Biochemist: The target is the RUN domain of human Pleckstrin homology domain-containing family M member 2: RNHDKVLQRLCEHLDHALLYGLQDLSSGYWVLVVHFTRREAIKQIEVLQHVATNLGRSRAWLYLALNENSLESYLRLFQENLGLLHKYYVKNALVCSHDHLTLFLTLVSGLEFIRFELDLDAP

The starting nanobody, numbered sequentially along its chain, is: QLQLVETGGGLVKPGGSLRLSCVVSGFTVSNYIMAWVRQAPGKELEWVSTIIGFLGATYYEDSVRGRFTISTDNAKNTLYLQMSSLKPEDTAVYYCARNAFGKDQEALRRAPWGQGTQVTVSS

Predicted structure:
Amino acid sequence: RNHDKVLQRLCEHLDHALLYGLQDLSSGYWVLVVHFTRREAIKQIEVLQHVATNLGRSRAWLYLALNENSLESYLRLFQENLGLLHKYYVKNALVCSHDHLTLFLTLVSGLEFIRFELDLDAP
Amino acid sequence: QLQLVETGGGLVKPGGSLRLSCVVSGFTVSNYIMAWVRQAPGKELEWVSTIIGFLGATYYEDSVRGRFTISTDNAKNTLYLQMSSLKPEDTAVYYCARNAFGKDQEALRRAPWGQGTQVTVSS
Repeated sequence: RNHDKVLQRLCEHLDHALLYGLQDLSSGYWVLVVHFTRREAIKQIEVLQHVATNLGRSRAWLYLALNENSLESYLRLFQENLGLLHKYYVKNALVCSHDHLTLFLTLVSGLEFIRFELDLDAP
Repeated sequence: QLQLVETGGGLVKPGGSLRLSCVVSGFTVSNYIMAWVRQAPGKELEWVSTIIGFLGATYYEDSVRGRFTISTDNAKNTLYLQMSSLKPEDTAVYYCARNAFGKDQEALRRAPWGQGTQVTVSS
């Protein structure tokens, strides 16, 4: 399906934006987003059969947030919690810059009518 | 007030080239998901290409990949579609759209559009 491939490439670009500036790239942003993520969703991601790394869990989390149309809400929590973000990100990371995070929020709000049906359990 | 104005369409022979322009007022094109969509007579809306200037990302429907190039000129706040190697099946009204991505018909219909520009590819 053509739109699935194109949405996958979009998801890769979103993933890279969230990965940019992490202090420990191999852990991904999973270690941050668990602080904001409801318990049921954390459990759902932790039991995925084909996702074995925190980098993979970061991608699974992003897919879930897109499927649930909740990514914008999470990015607003990032804005409100920069002190916590600095624990995991260098200060010039995309998500830690007010201007870049505002642009990222603007982009993500534009996705609100796109229906994502992403497979969280992709290796 | 949002305004998107498409120009540059016309009649062209197969194998020919055209450049479509979309002059935008009311928002900055590089901060948003910007797209070209097209509609041939009697057909559904078809997503053609998307650019997300903030991410440095471009996306193309498979049938146009390698033949069409989407770009922006931020100084002129203008979105472009450079079309080459045109085929009769590219005949359509082409629309500039904000927040359009992929084949989801509801998302395509909700995006802000201009009035469109006709491209006719005929021998």

Structural biologist: Every structure and outcome here is computed, and none is confirmed by experiment.

Biochemist: Does changing the binder's Leu55 to Met make it bind more tightly or more loosely?

Structural biologist: More loosely, by prediction, so the starting design remains our baseline. Leu55, in CDR2, rests against target Leu107, whereas the Met variant has no reliable placement. Leucine's branched shape may fit better.

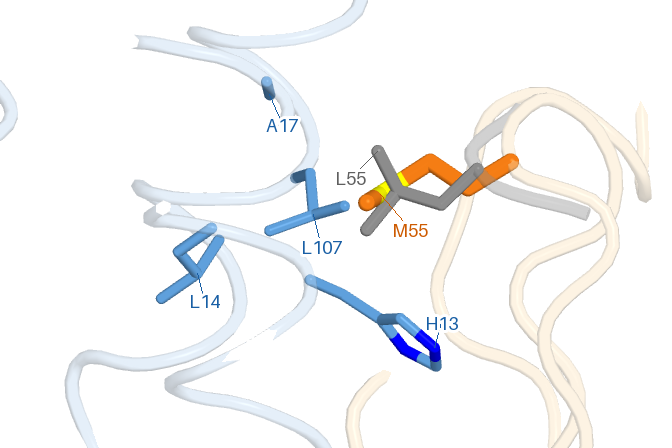
Leu55 to Met, with the old side chain gray, the new one orange, and target His13, Leu14, Ala17 and Leu107 blue. These views use one predicted model apiece and draw its polar contacts as dashes; the discussion ignores those that don't recur across predictions.

Biochemist: Does Phe54 to Leu hurt binding?

Structural biologist: No, it is predicted to help, and joins the baseline. This CDR2 residue keeps target Leu103 and Phe104 but trades Leu94 and His100 for Leu107, while binder Ile33 gains target Gly110. A smaller hydrophobic group may settle more easily against this helix.

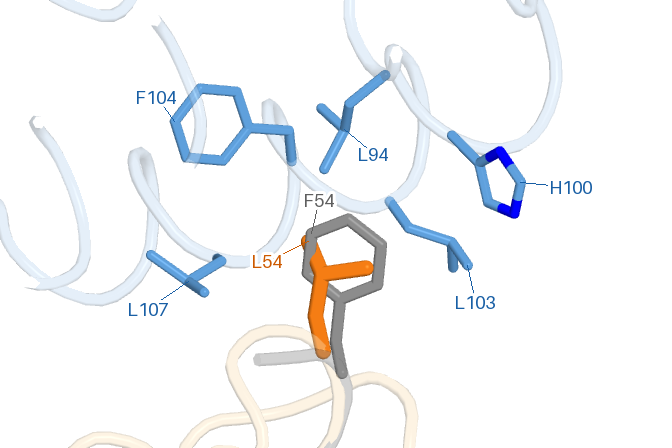
Phe54 to Leu, with target Leu94, His100, Leu103, Phe104 and Leu107.

Biochemist: What's the likely effect of Ile33 to Asn with Ile52 to Trp?

Structural biologist: A large predicted loss, so neither stays. Both isoleucines touch target Leu107, and Ile33, in CDR1, also meets Gly110 and Leu111. The variant cannot be placed confidently. Polarity at 33 or bulk at 52 could spoil this hydrophobic patch.

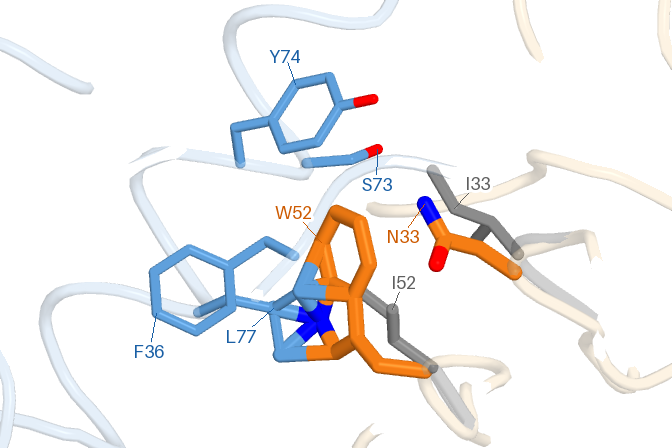
Ile33 to Asn and Ile52 to Trp, with the old binder overlaid on the new pose, and target Phe36, Ser73, Tyr74 and Leu77.

Biochemist: Is complex formation favoured or disfavoured by Ile33 to Met with Phe101 to Leu?

Structural biologist: Strongly favoured in the prediction, and both enter the baseline. Met33 keeps target Leu107 and Leu111 but loses Gly110. Leu101, in CDR3, keeps target Val6, Leu10 and Ile114 but loses Leu7. These contacts don't explain the gain, and neither substitution can take sole credit.

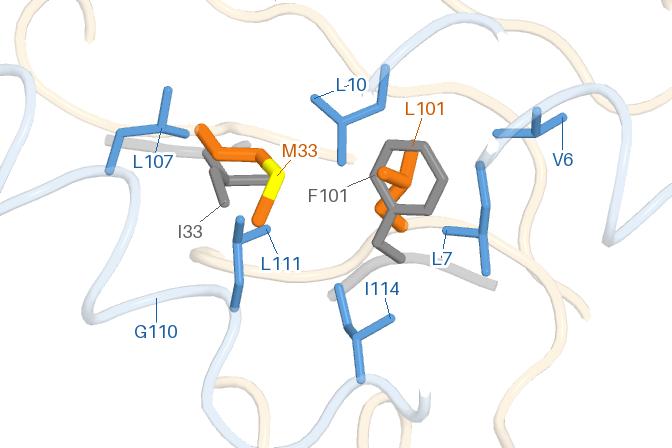
Ile33 to Met and Phe101 to Leu, with target Val6, Leu7, Leu10, Leu107, Gly110, Leu111 and Ile114.

Biochemist: Does Ala57 to Val tighten or loosen binding?

Structural biologist: Neither; predicted binding is about the same, so Ala57 stays. Either side chain leans on target His13 from CDR2, and binder Leu101 reaching target Leu7 brings no evident benefit.

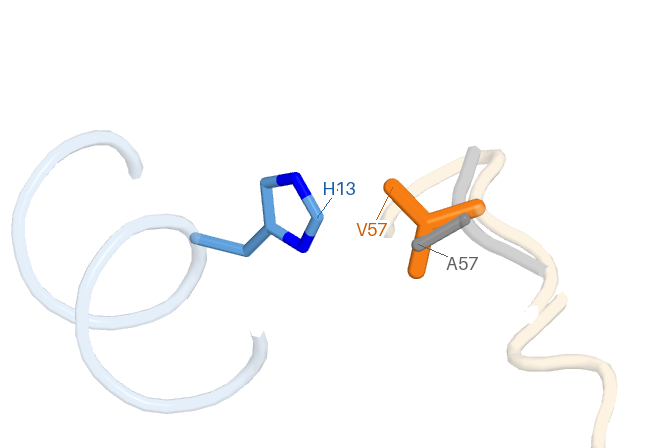
Ala57 to Val, with target His13.

Biochemist: Does Tyr59 to Glu hurt?

Structural biologist: No, modelled binding is essentially unchanged, and the baseline keeps Tyr59. This CDR2 tyrosine lies against target Val6, Arg9, Leu10 and His13, hydrogen bonding to the histidine. Glu keeps that bond and forms a salt bridge with Arg9, but gives up packing against Leu10 and His13. Among other shifts, binder Asp62 pairs with target Lys5 and binder Met33 leaves target Leu107. Charge pairing may offset the lost packing.

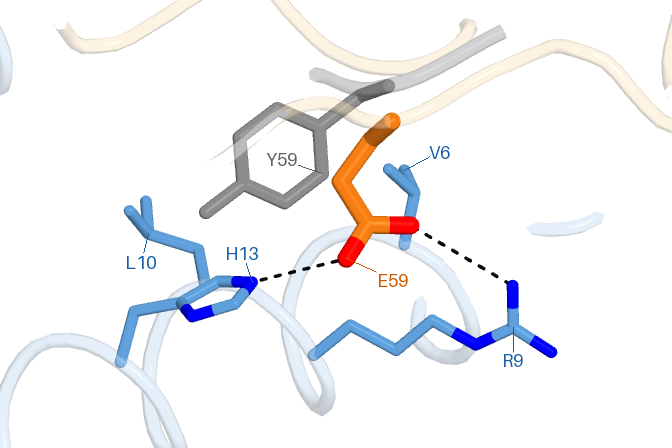
Tyr59 to Glu, with target Val6, Arg9, Leu10 and His13.

Biochemist: What should we expect from Leu54 to Tyr with Leu101 to Asp?

Structural biologist: A large loss in computed binding, so both are dropped. Leu54 meets target Leu103 and Phe104, and Leu101 meets Val6, Leu10 and Ile114; the variant's position is uncertain. Burying a charge at 101 is plausibly costly, though Tyr54 may contribute.

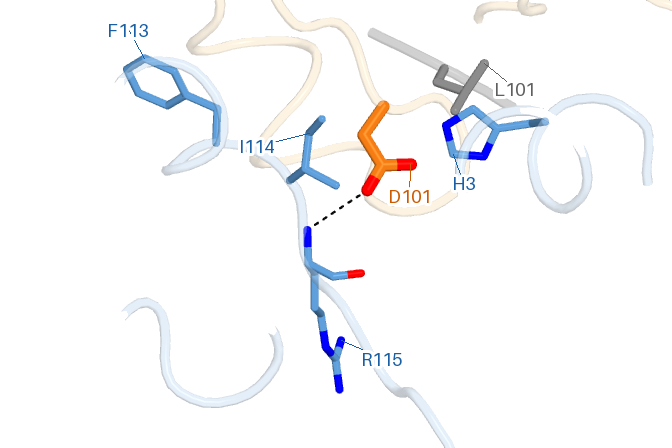
Leu101 to Asp, with the old binder overlaid on the new pose, and target His3, Phe113, Ile114 and Arg115.

Biochemist: Does Leu55 to Asn with Tyr59 to Trp favour or disfavour the complex?

Structural biologist: It is predicted to disfavour it heavily, and the baseline stands. Leu55 spans target His13 and Leu107, and Tyr59 hydrogen bonds to His13, but no dependable arrangement emerges after substitution. Asn may sacrifice hydrophobic packing, or Trp may crowd the helix.

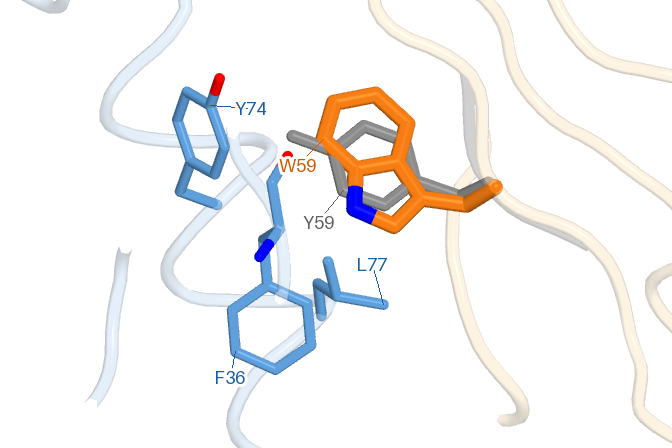
Tyr59 to Trp, with the old binder overlaid on the new pose, and target Phe36, Tyr74 and Leu77.

Biochemist: Is binding tighter or looser with Ile52, Leu101 and Lys103 each changed to Tyr?

Structural biologist: Far looser, as modelled, so none is kept. In the baseline, Ile52 touches target Leu107, Leu101 occupies the patch around target Leu10, and Lys103 has a backbone hydrogen bond to target His3. The new contacts are unreliable. The rings may be too bulky, but this trial cannot separate their effects.

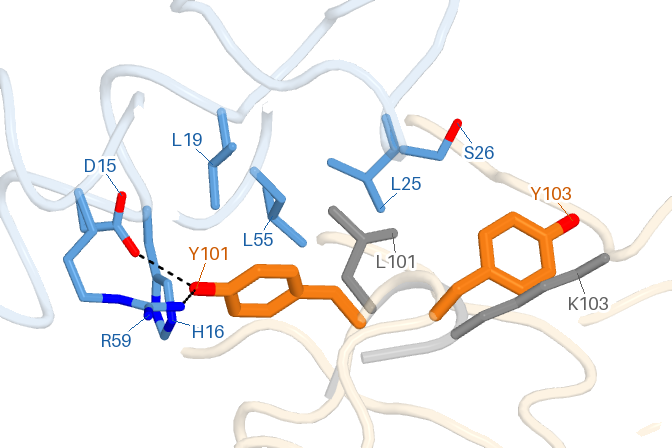
Leu101 to Tyr and Lys103 to Tyr, with the old binder overlaid on the new pose, and target residues including Asp15, His16, Leu19 and Leu25.

Biochemist: Does combining Asn99 to Tyr, Ala107 to Phe and Arg110 to Trp hurt?

Structural biologist: Yes, predicted binding falls sharply, and the baseline holds. In CDR3, Asn99 sits against target Gly110, while Ala107 and Arg110 meet target Phe113. The variant finds no convincing fit, perhaps because these sites lack room for aromatics.

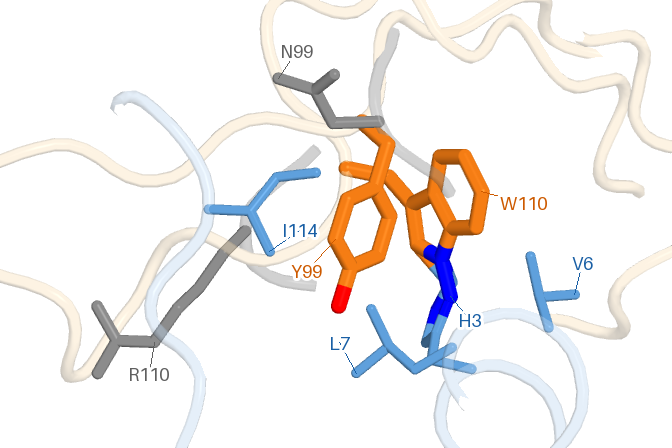
Asn99 to Tyr and Arg110 to Trp, with the old binder overlaid on the new pose, and target His3, Val6, Leu7 and Ile114.

Biochemist: What's the likely effect of Tyr59 to Thr?

Structural biologist: A large predicted loss, with no trustworthy placement, so Tyr59 remains. Thr may be too short to reach target Arg9 and His13 as both Tyr and Glu do.

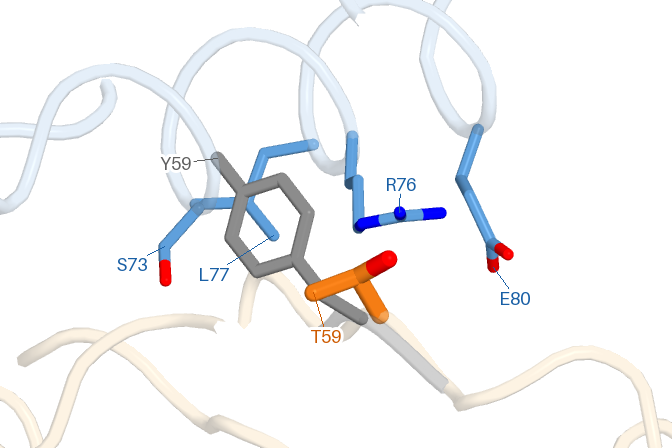
Tyr59 to Thr, with the old binder overlaid on the new pose, and target Ser73, Arg76, Leu77 and Glu80.

Biochemist: Is the complex favoured or disfavoured by Gly53 to Glu?

Structural biologist: Favoured, by prediction, and Glu53 joins the baseline. Neither residue at this CDR2 position touches the target consistently, so contacts leave the gain unexplained. Replacing glycine might steady the loop.

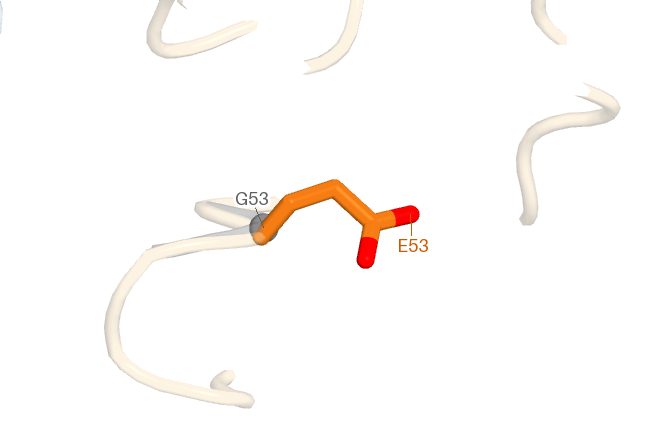
Gly53 to Glu, with no target residue near enough to draw.

Biochemist: Do Leu101 to Phe, Lys103 to Ser and Ala107 to Gly together tighten or loosen binding?

Structural biologist: They tighten predicted binding slightly, and all carry forward. Phe101 regains target Leu7, and binder Met33 picks up target Gly110. Ser103 and Gly107 only graze target His3 and Phe113, respectively, where their predecessors make firmer contact. Added packing may outweigh those losses, but no substitution is isolated.

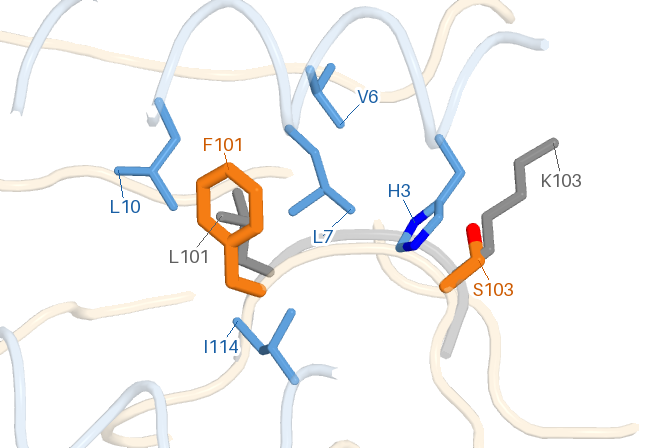
Leu101 to Phe and Lys103 to Ser, with target His3, Val6, Leu7, Leu10 and Ile114.

Biochemist: Does Gly102 to Gln hurt?

Structural biologist: Yes, it weakens modelled binding, so Gly102 stays. This CDR3 glycine just brushes target His3, whereas Gln hydrogen bonds to Asp4 and touches Val6. Binder Asp104 gains a salt bridge to target Arg115, while binder Asp62 loses packing against target Asn2. The loss despite new contacts suggests the loop may need glycine's flexibility.

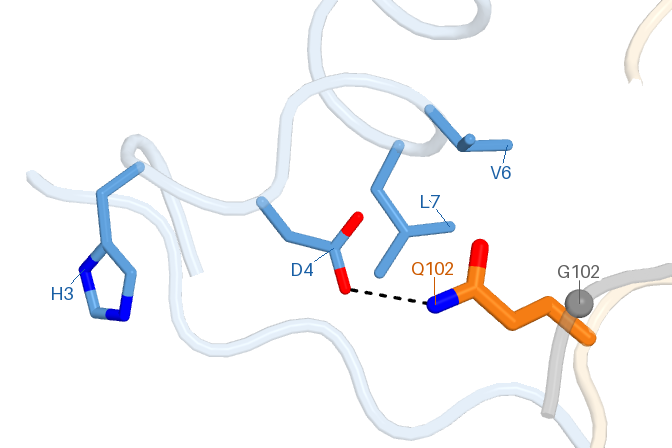
Gly102 to Gln, with target His3, Asp4, Val6 and Leu7.

Biochemist: What is Ile52 to Met likely to do?

Structural biologist: Reduce predicted binding, so Ile52 stays in CDR2. Met keeps target Leu107 and adds Leu10. Meanwhile, binder Leu54 gains contact with Leu107 as Met33 loses it, and binder Arg65 hydrogen bonds to target Asn2. The longer side chain may disturb its neighbours' packing.

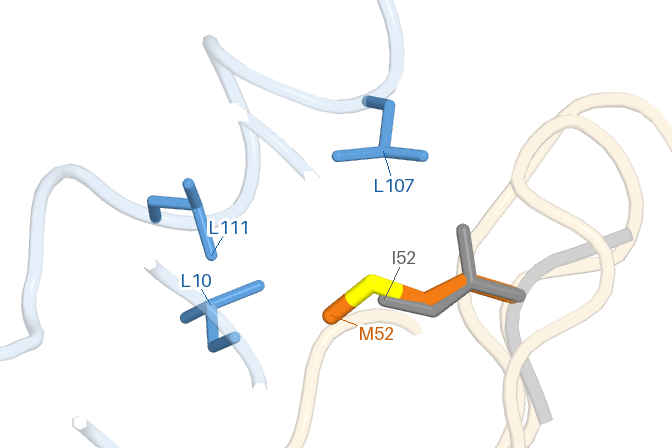
Ile52 to Met, with target Leu10, Leu107 and Leu111.

Biochemist: Which design is best overall?

Structural biologist: The one carrying Ile33 to Met, Gly53 to Glu, Phe54 to Leu, Lys103 to Ser and Ala107 to Gly. Its interface is confidently modelled, and its predicted binding is far better than the starting design's: QLQLVETGGGLVKPGGSLRLSCVVSGFTVSNYMMAWVRQAPGKELEWVSTIIELLGATYYEDSVRGRFTISTDNAKNTLYLQMSSLKPEDTAVYYCARNAFGSDQEGLRRAPWGQGTQVTVSS

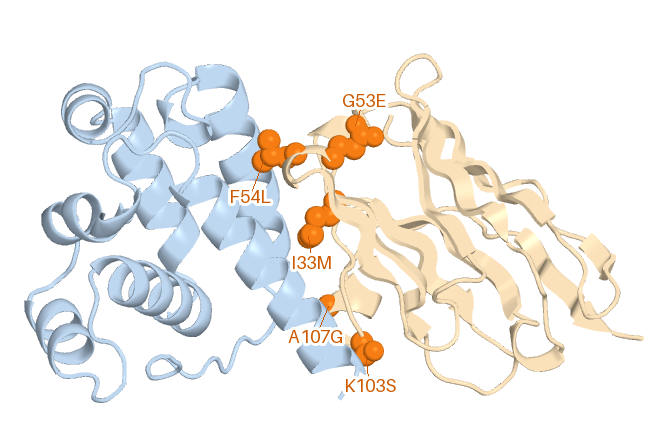
The whole final complex, with the target pale blue, the binder pale orange, and side chains differing from the start as orange spheres.

Biochemist: What does this target want from a binder?

Structural biologist: The predictions favour medium-sized hydrophobic side chains around target Leu103, Leu107 and Leu111, supplied by binder Met33, Ile52, Leu54 and Leu55. They favour Phe or Leu at binder position 101 against target Val6, Leu10 and Ile114, and Tyr or Glu at 59 to reach target Arg9 and hydrogen bond to His13. Binder Glu53 and Gly102 are also preferred, possibly for loop shape.

They argue against Met at binder positions 52 or 55, Thr at 59 and Gln at 102. Combinations that put polar groups into the hydrophobic patches or add several bulky aromatics are also best avoided, though individual blame is uncertain.